Mutating a nanobody against DsrE

The target is sulfur reduction protein DsrE from Acholeplasmataceae.

Target sequence: MKVLFHIDEISKWSLLSANIKNILKENPSLSVSVVANAEAVDLFATQISLEKNVTYFVCNNALTSRKIDKTKLVSNIEITPSGVYKILLLQEEGYKYIKP

Starting nanobody, numbered sequentially along the chain: QVQLQESGGGLVQAGGSLRLSCAASGSTDSINWMGWYRQAPGKEREFVAGIYSDGLTVYADSVKGRFTISRDNDTVYLQMNSLKPEDTAVYYCAAVAIDSENPDRSYKYWGQGTQVTVSS

The two are predicted to dock like this:
């Protein structure tokens, strides 16, 4: 089973992290991905801790429009050209969409 | 249910310091995040700094190393050092509270804003 979390607000990071931990506690074999766009991409230019075995996609369009220096992004993320399009593609792959 | 009151804005010379405060009142028990945004004339509102209830802090790249956010109960502070003319903006406090009956839901509150002007 595959789940996709969408985050577009900085204030939701702690809730997102708790939701991921809780769902993996219920089913440790879940494939979990996160897509960040809009203001939430700012989080990835900070010293946040990423959850293990979770794939994080960060919208390049949002990084560019918000003028974020990509050399300062946290390690172990994937930059995707469009966050919205990545959400579409993941759902086509069978991911279930959750927005906290 | 939550009211936010900013204070501490003003006029300062480049290289100087200011400390902003934001006091939350009302139904504050469920506030899980507080932070600062700013808006300069002709620009979009942008994130500055935030602090979560567990003490995690996050900063915009443009202010990292110069600004420090801290929290004491329902009051959040923004210590702004080494101020630049580019920091001139209206600074807004924001808070997010989690719904106690439905924790998947949240409410966002905004202050009225406080002006910070940095002269060269």
């Amino acid at each position: 089973m595959k789940v996709l979390f969408h985050i577009d607000e900085i204030s939701k990071w702690s809730l997102l992290s708790a939701n991921i931990k809780n769902i993996l506690k219920e089913n440790p074999s879940l494939s979990v991905s996160v897509v960040a766009n809009a203001e939430a991409v700012d989080l990835f230019a900070t010293q946040i801790s990423l959850e293990k075995n979770v794939t994080y996609f960060v919208c390049n369009n949002a990084l560019t429009s918000r003028k974020i220096d990509k050399t300062k992004l946290v390690s172990n993320i994937e930059i995707t050209p469009s966050g919205v399009y990545k959400i579409l593609l993941l759902q086509e792959e069978g991911y279930k969409y959750i927005k906290p | 249910q939550v009211q936010l009151q900013e204070s501490g804005g003003g006029l300062v010379q480049a290289g100087g310091s200011l400390r902003l405060s934001c006091a939350a009142s009302g139904s504050t028990d469920s506030i899980n995040w507080m932070g600062w945004y700013r808006q300069a004339p002709g620009k979009e509102r942008e994130f500055v700094a935030g602090i979560y209830s567990d003490g995690l802090t996050v900063y915009a790249d443009s202010v990292k190393g110069r600004f420090t956010i801290s929290r004491d109960n329902d009051t959040v502070y923004l210590q702004m050092n080494s101020l630049k003319p580019e920091d001139t903006a209206v600074y807004y406090c924001a808070a997010v509270a989690i719904d106690s009956e439905n924790p998947d839901r949240s409410y966002k509150y905004w202050g009225q804003g406080t002006q910070v002007t940095v002269s060269s």

Every structure here is computed, and every statement about binding is inferred from those models rather than measured.

1. Does glutamine in place of the binder's Tyr52, in CDR2, impair binding? The starting design has no reliable pose, so tyrosine's contacts are unknown. Prediction: no, it improves binding, and this candidate becomes the baseline. Gln52 grazes the target's helical Trp13 and Ser14, contacts too light to explain the gain.

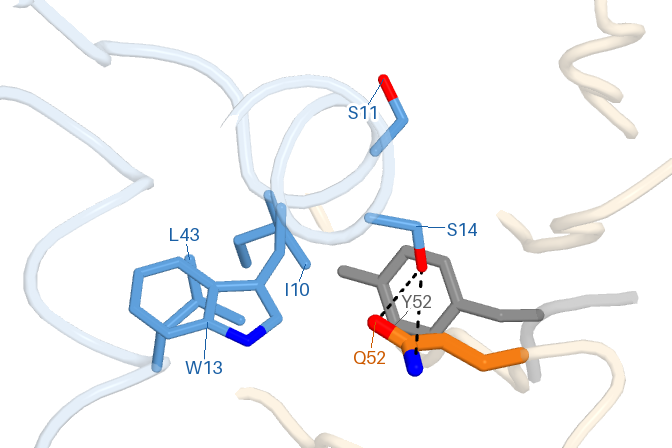
Glutamine in place of Tyr52 near target Trp13 and Ser14, with the old side chain gray, the new one orange and target residues blue. Here and below, any dashes link polar atoms that lie close in one sampled model; the discussion ignores those that don't recur across predictions.

2. In CDR1, Trp33 rests against the target's loop residue Ser11. Assess whether tyrosine in its place damages binding. Prediction: it doesn't; binding is stable, and the baseline stays. Tyr33 also rests on Ser11, so a smaller ring seems sufficient. Binder Gln52 gains a hydrogen bond to the backbone of target Ile10, while binder Tyr37 loses its hydrogen bond and packing with target Glu39.

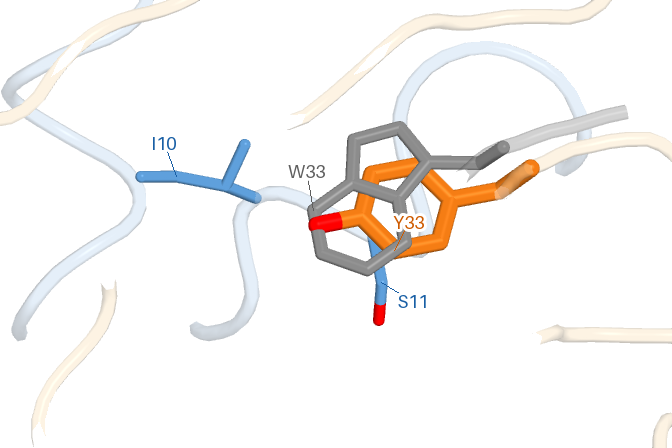
Tyrosine in place of Trp33, with target Ile10 and Ser11.

3. What is the net effect of tryptophan in place of Ser106, a CDR3 residue that brushes target Lys12 and Leu15? Prediction: a net loss in binding. The candidate has no dependable pose and is dropped. There may be too little room for so large a ring.

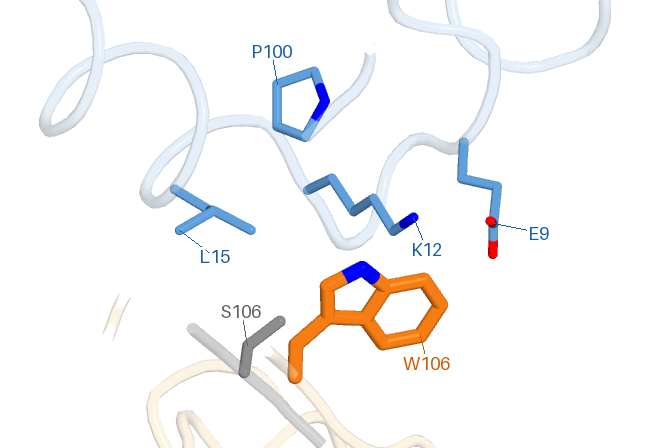
Tryptophan in place of Ser106, with target Lys12 and Leu15.

4. In CDR2, Leu56 skims the target's loop at Thr46, Gln47 and Ile48, and Thr57 skims Thr46. Do tyrosine in place of Leu56 and asparagine in place of Thr57 impair binding? Prediction: yes, binding is impaired, and neither is kept. No clear pose emerges, and the two effects cannot be separated.

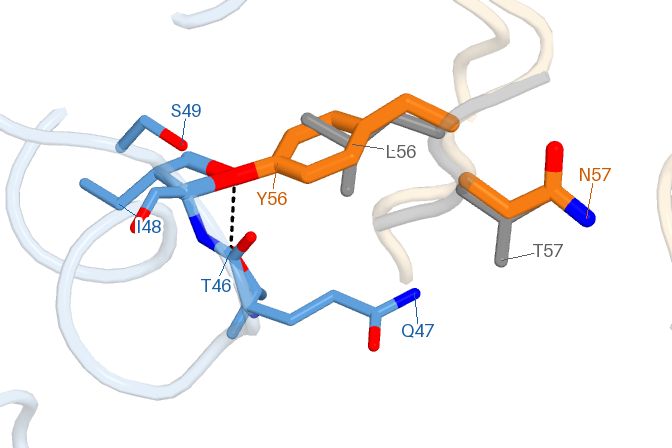
Tyrosine in place of Leu56 and asparagine in place of Thr57, with target Thr46 to Ser49.

5. Assess whether leucine in place of Trp33, which lies against target Ser11, damages binding. Prediction: it does; binding suffers badly, the pose becomes uncertain, and tryptophan stays. Since tyrosine is tolerated, this position probably needs a flat aromatic face more than mere hydrophobicity.

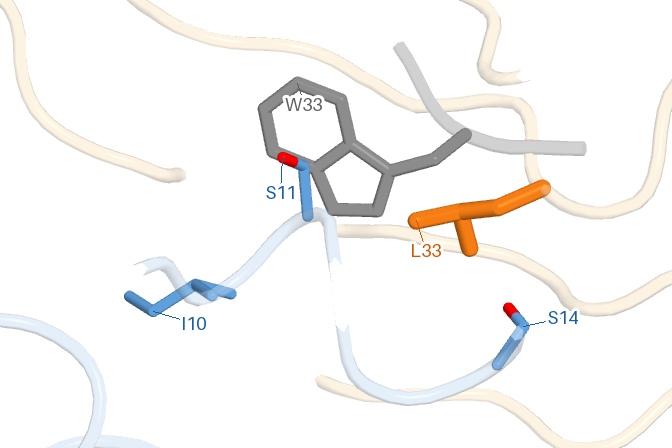
Leucine in place of Trp33, with target Ile10, Ser11 and Ser14.

6. Lys108, in CDR3, forms a salt bridge with the target's loop residue Glu9. What is the net effect of arginine in its place? Prediction: a large net loss in binding, with no trustworthy pose, so lysine remains. The charge is unchanged, so arginine's broader tip may be what fits poorly.

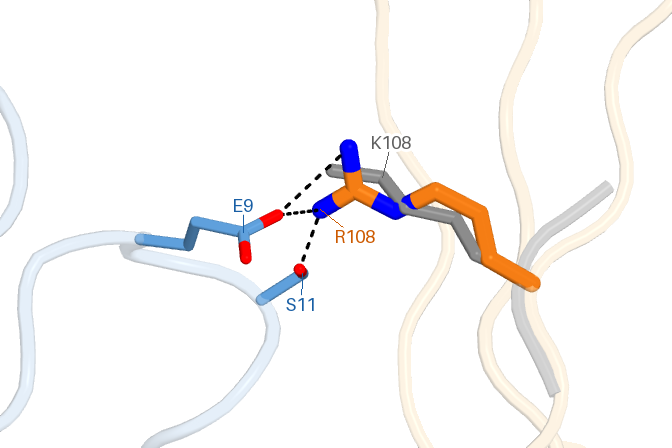
Arginine in place of Lys108, with target Glu9 and Ser11.

7. Does tyrosine in place of Val58, a CDR2 residue nestled against target Ile10, Leu43 and Thr46, impair binding? Prediction: yes, severely, and the mutation is discarded. The model finds no convincing pose. A space that suits compact valine is probably too tight for a ring.

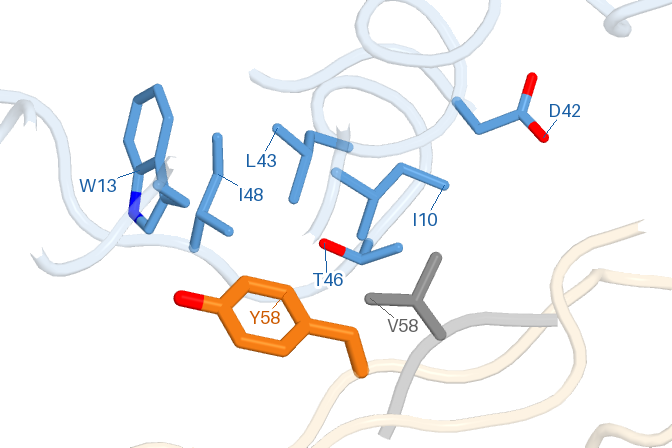
Tyrosine in place of Val58, with target Ile10, Leu43 and Thr46.

8. Assess whether leucine in place of Lys108, the partner of target Glu9, damages binding. Prediction: it does; binding suffers greatly, no firm pose remains, and the baseline stands. Leucine can form neither salt bridges nor side-chain hydrogen bonds, a likely handicap on this polar stretch.

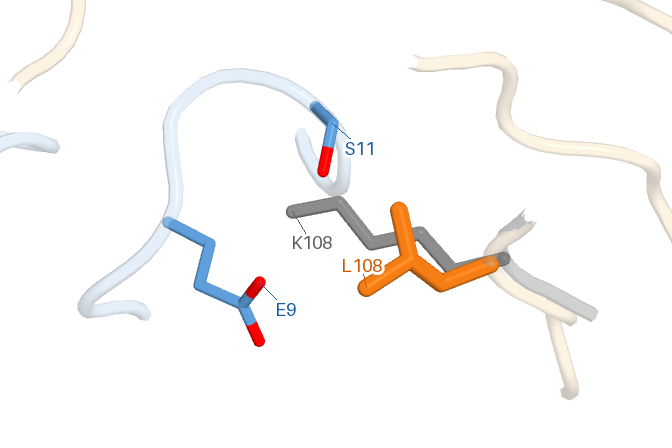
Leucine in place of Lys108, overlaid on the baseline pose, with target Glu9 and Ser11.

9. What is the net effect of lysine in place of Leu56 together with alanine in place of Ser106? Leucine lightly touches target Thr46 to Ile48, and serine target Lys12 and Leu15. Prediction: a large net loss in binding, so both are dropped. With no reliable pose, the cause could be the added charge, the missing hydroxyl or both.

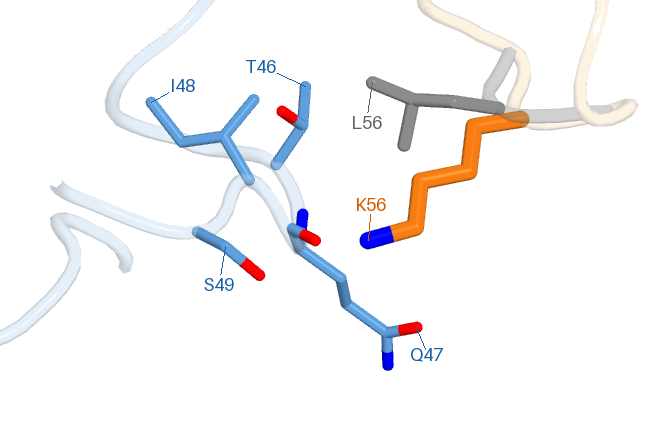
Lysine in place of Leu56, overlaid on the baseline pose, with target Thr46 to Ser49.

10. Does phenylalanine in place of Gln52, which only grazes target Trp13 and Ser14, impair binding? Prediction: no, it improves binding greatly, giving a new baseline. Phe52 packs against target Ile10, Trp13 and Leu43, and its nonpolar ring probably fills this hydrophobic patch as glutamine cannot. The starting tyrosine differs only by a hydroxyl, which may be hard to accommodate here.

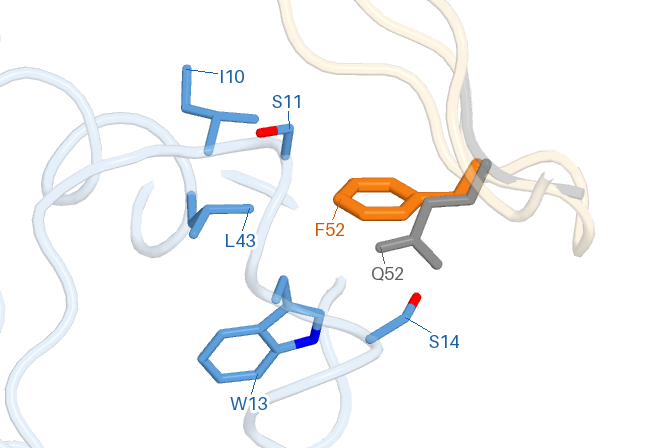
Phenylalanine in place of Gln52, with target Ile10, Trp13 and Leu43.

11. Trp33 lies on target Ser11, and Thr57 just reaches target Thr46. Assess whether tyrosine in place of Trp33, with isoleucine in place of Thr57, damages binding. Prediction: it doesn't; binding improves, and both enter the baseline. Each new residue makes its predecessor's contact. Binder Phe52 adds packing on target Ser11, while binder Tyr37 loses its hold on target Glu39. Tyr33 alone was neutral in an earlier background, but that does not establish Ile57 as the cause.

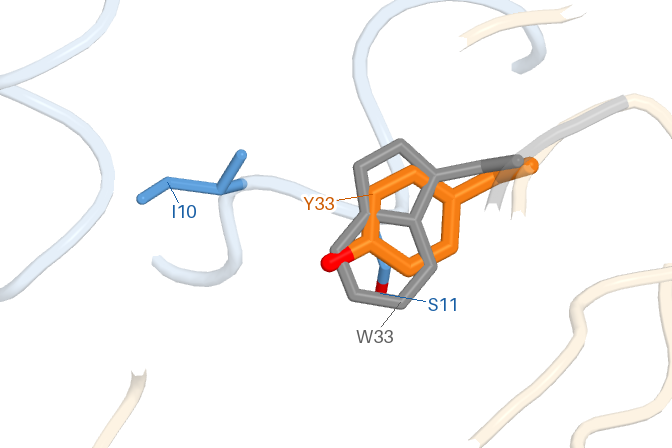
Tyrosine in place of Trp33, with target Ile10 and Ser11.

12. Phe52 now contacts target Ile10, Ser11, Trp13, Ser14 and Leu43, and Val58 contacts target Ile10, Asp42 and Thr46. What is the net effect of tryptophan in place of Phe52 plus serine in place of Val58? Prediction: a large net loss in binding and no settled pose; neither is kept. Tryptophan may overfill the patch, or serine may give up needed nonpolar contact.

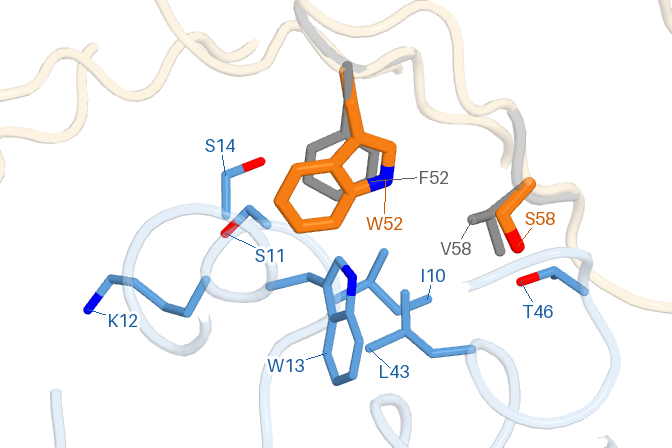
Tryptophan in place of Phe52 and serine in place of Val58, overlaid on the baseline pose, with target Ile10, Trp13, Leu43 and Thr46.

13. Does phenylalanine in place of Leu56, which now leans on target Ile48, impair binding? Prediction: yes, heavily, so leucine stays. Phe56 still meets Ile48, but binder Phe52 loses its packing on target Leu43, and binder Val58 its packing on target Thr46. The bulkier ring appears to dislodge its neighbors.

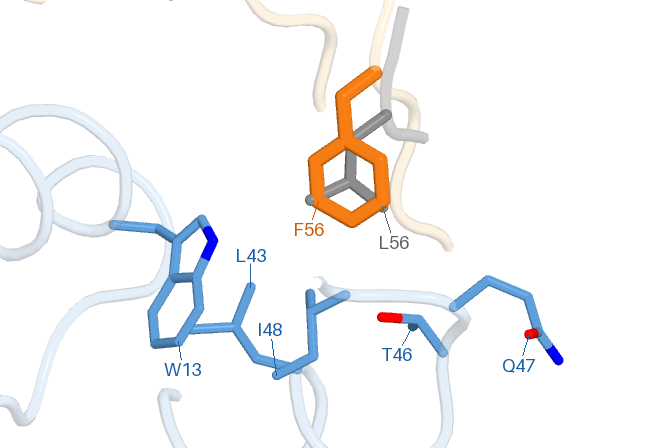
Phenylalanine in place of Leu56, with target Leu43, Thr46 and Ile48.

14. Leu56 sits against target Ile48, while Asp104 in CDR3 hydrogen-bonds to the target's helical Asn22. Assess whether asparagine in place of Leu56, with leucine in place of Asp104, damages binding. Prediction: it does; binding suffers sharply, and both are rejected. Asn56 merely brushes target Gln47, and Leu104 rests on target Asn19. A hydrophobic contact and a hydrogen bond vanish together, and either might matter.

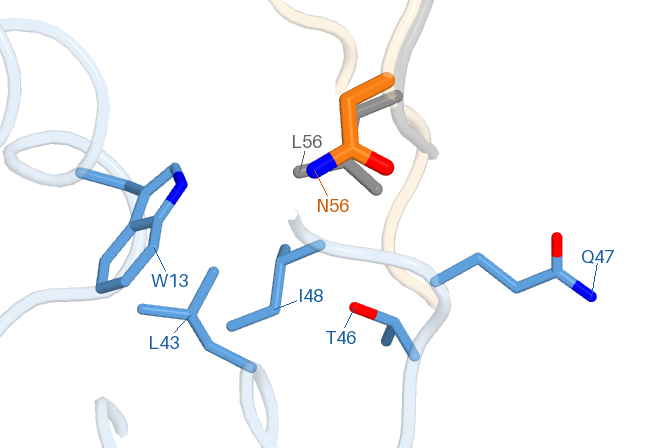
Asparagine in place of Leu56, with target Gln47 and Ile48.

15. What is the net effect of threonine in place of Ile57 and phenylalanine in place of CDR3's Arg105? The old residues graze target Thr46 and Leu15, respectively. Prediction: no net effect on binding, so the baseline holds. Both contacts stay faint, suggesting peripheral positions. Binder Asn32 and Ser106 gain packing on target Ser14 and Leu15, respectively, while binder Phe52 loses it on target Ser11.

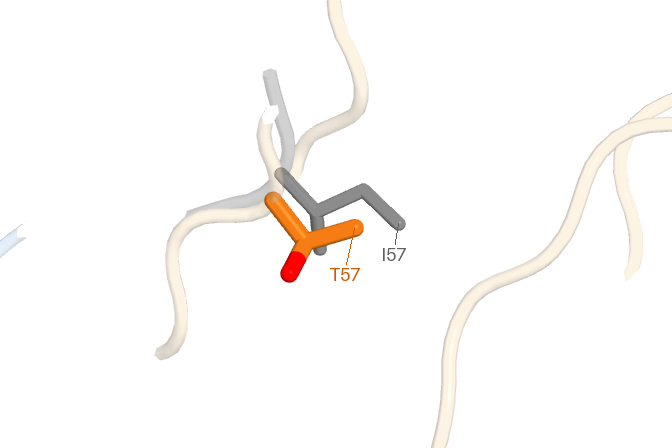
Threonine in place of Ile57, with no target residue near enough to draw.

16. Does valine in place of Leu56, the neighbor of target Ile48, impair binding? Prediction: no; binding is left intact, and the baseline keeps leucine. Val56 preserves the Ile48 contact, and the surrounding contacts shift as in the previous candidate. A modest aliphatic side chain seems to be enough.

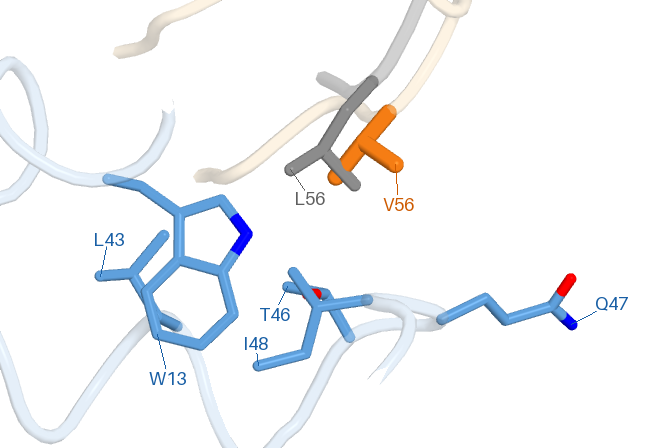
Valine in place of Leu56, with target Thr46, Gln47 and Ile48.

17. Assess whether alanine in place of Phe52, which covers target Ile10, Ser11, Trp13, Ser14 and Leu43, damages binding. Prediction: it does; binding suffers severely, and phenylalanine stays. Ala52 only skims Ser14, and binder Lys108 loses a hydrogen bond to Ser11. Binder Asp54 gains one to Ser14 and binder Leu56 reaches Trp13, but these apparently cannot make up for the ring.

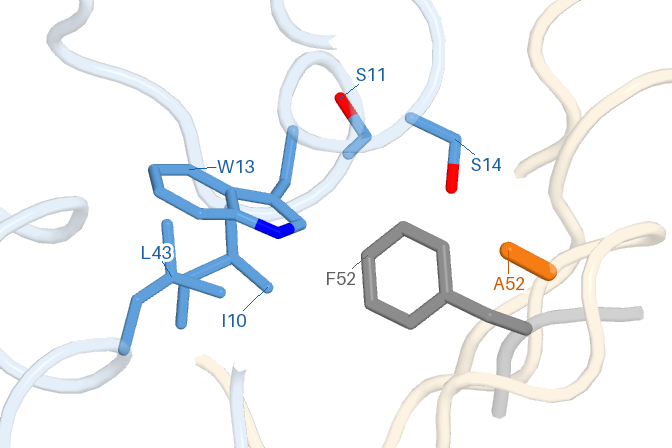
Alanine in place of Phe52, with target Ile10, Trp13, Ser14 and Leu43.

18. What is the net effect of glutamine in place of Tyr33, which lies on target Ser11, plus tyrosine in place of Phe52, which fills the patch around target Trp13? Prediction: a large net loss in binding, without a credible pose, so both are dropped. Removing the ring at 33 and adding a hydroxyl at 52 are each plausible causes, given earlier candidates.

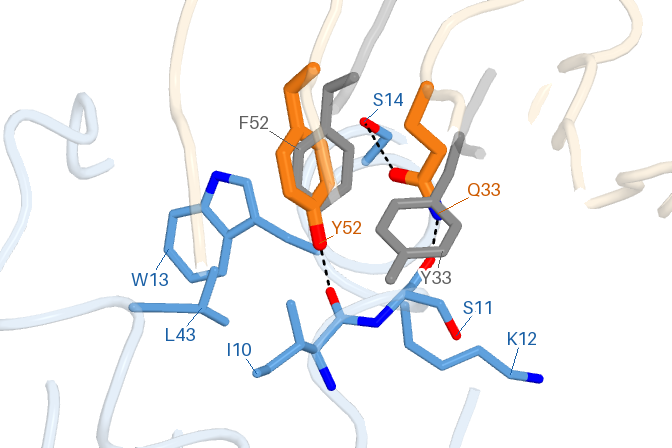
Glutamine in place of Tyr33 and tyrosine in place of Phe52, with target Ile10, Ser11, Trp13 and Leu43.

19. Asn32, in CDR1, brushes target Ser14 and Leu15, while Lys108 has a salt bridge to target Glu9 and a hydrogen bond to target Ser11. Does aspartate in place of both Asn32 and Lys108 impair binding? Prediction: no, it improves binding, and both are carried forward. Asp32 hydrogen-bonds to Ser14, Asp108 forms a salt bridge with target Lys12, and binder Ser106 packs against Leu15. These gains seem to outweigh the repulsion between Asp108 and nearby Glu9, though neither mutation can be credited alone.

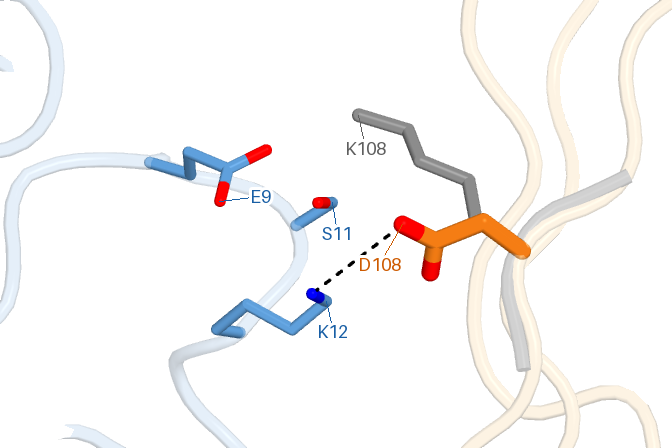
Aspartate in place of Lys108, with target Glu9, Ser11 and Lys12.

That candidate is the best overall, with a confidently modelled interface and far better predicted binding than the start. It carries the mutations Asp32, Tyr33, Phe52, Ile57 and Asp108.

Final sequence: QVQLQESGGGLVQAGGSLRLSCAASGSTDSIDYMGWYRQAPGKEREFVAGIFSDGLIVYADSVKGRFTISRDNDTVYLQMNSLKPEDTAVYYCAAVAIDSENPDRSYDYWGQGTQVTVSS

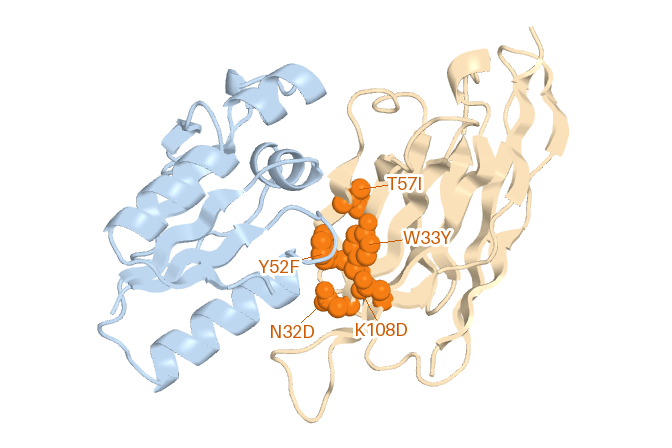
The final complex, with the target pale blue, the binder pale orange and side chains that differ from the start as orange spheres.

What, then, does this target want? The predictions favor phenylalanine at binder position 52, against target Ile10, Trp13 and Leu43. Around it they favor an aromatic ring at 33 on target Ser11, compact valine at 58 on target Ile10 and Thr46, and leucine or valine at 56 on target Ile48. Binder Phe47, in the framework, adds packing on target Ile10, while binder Val96 rests on target Lys12, and binder Ile98 and Ser106 on target Leu15.

At the polar positions, the best model has aspartates at 32, 104 and 108, meeting target Ser14, Asn22 and Lys12, respectively. Binder positions 57 and 105 appear more forgiving. The predictions argue against large rings at 56, 58 and 106, alanine or polar side chains at 52, loss of the ring at 33, and arginine or leucine at 108.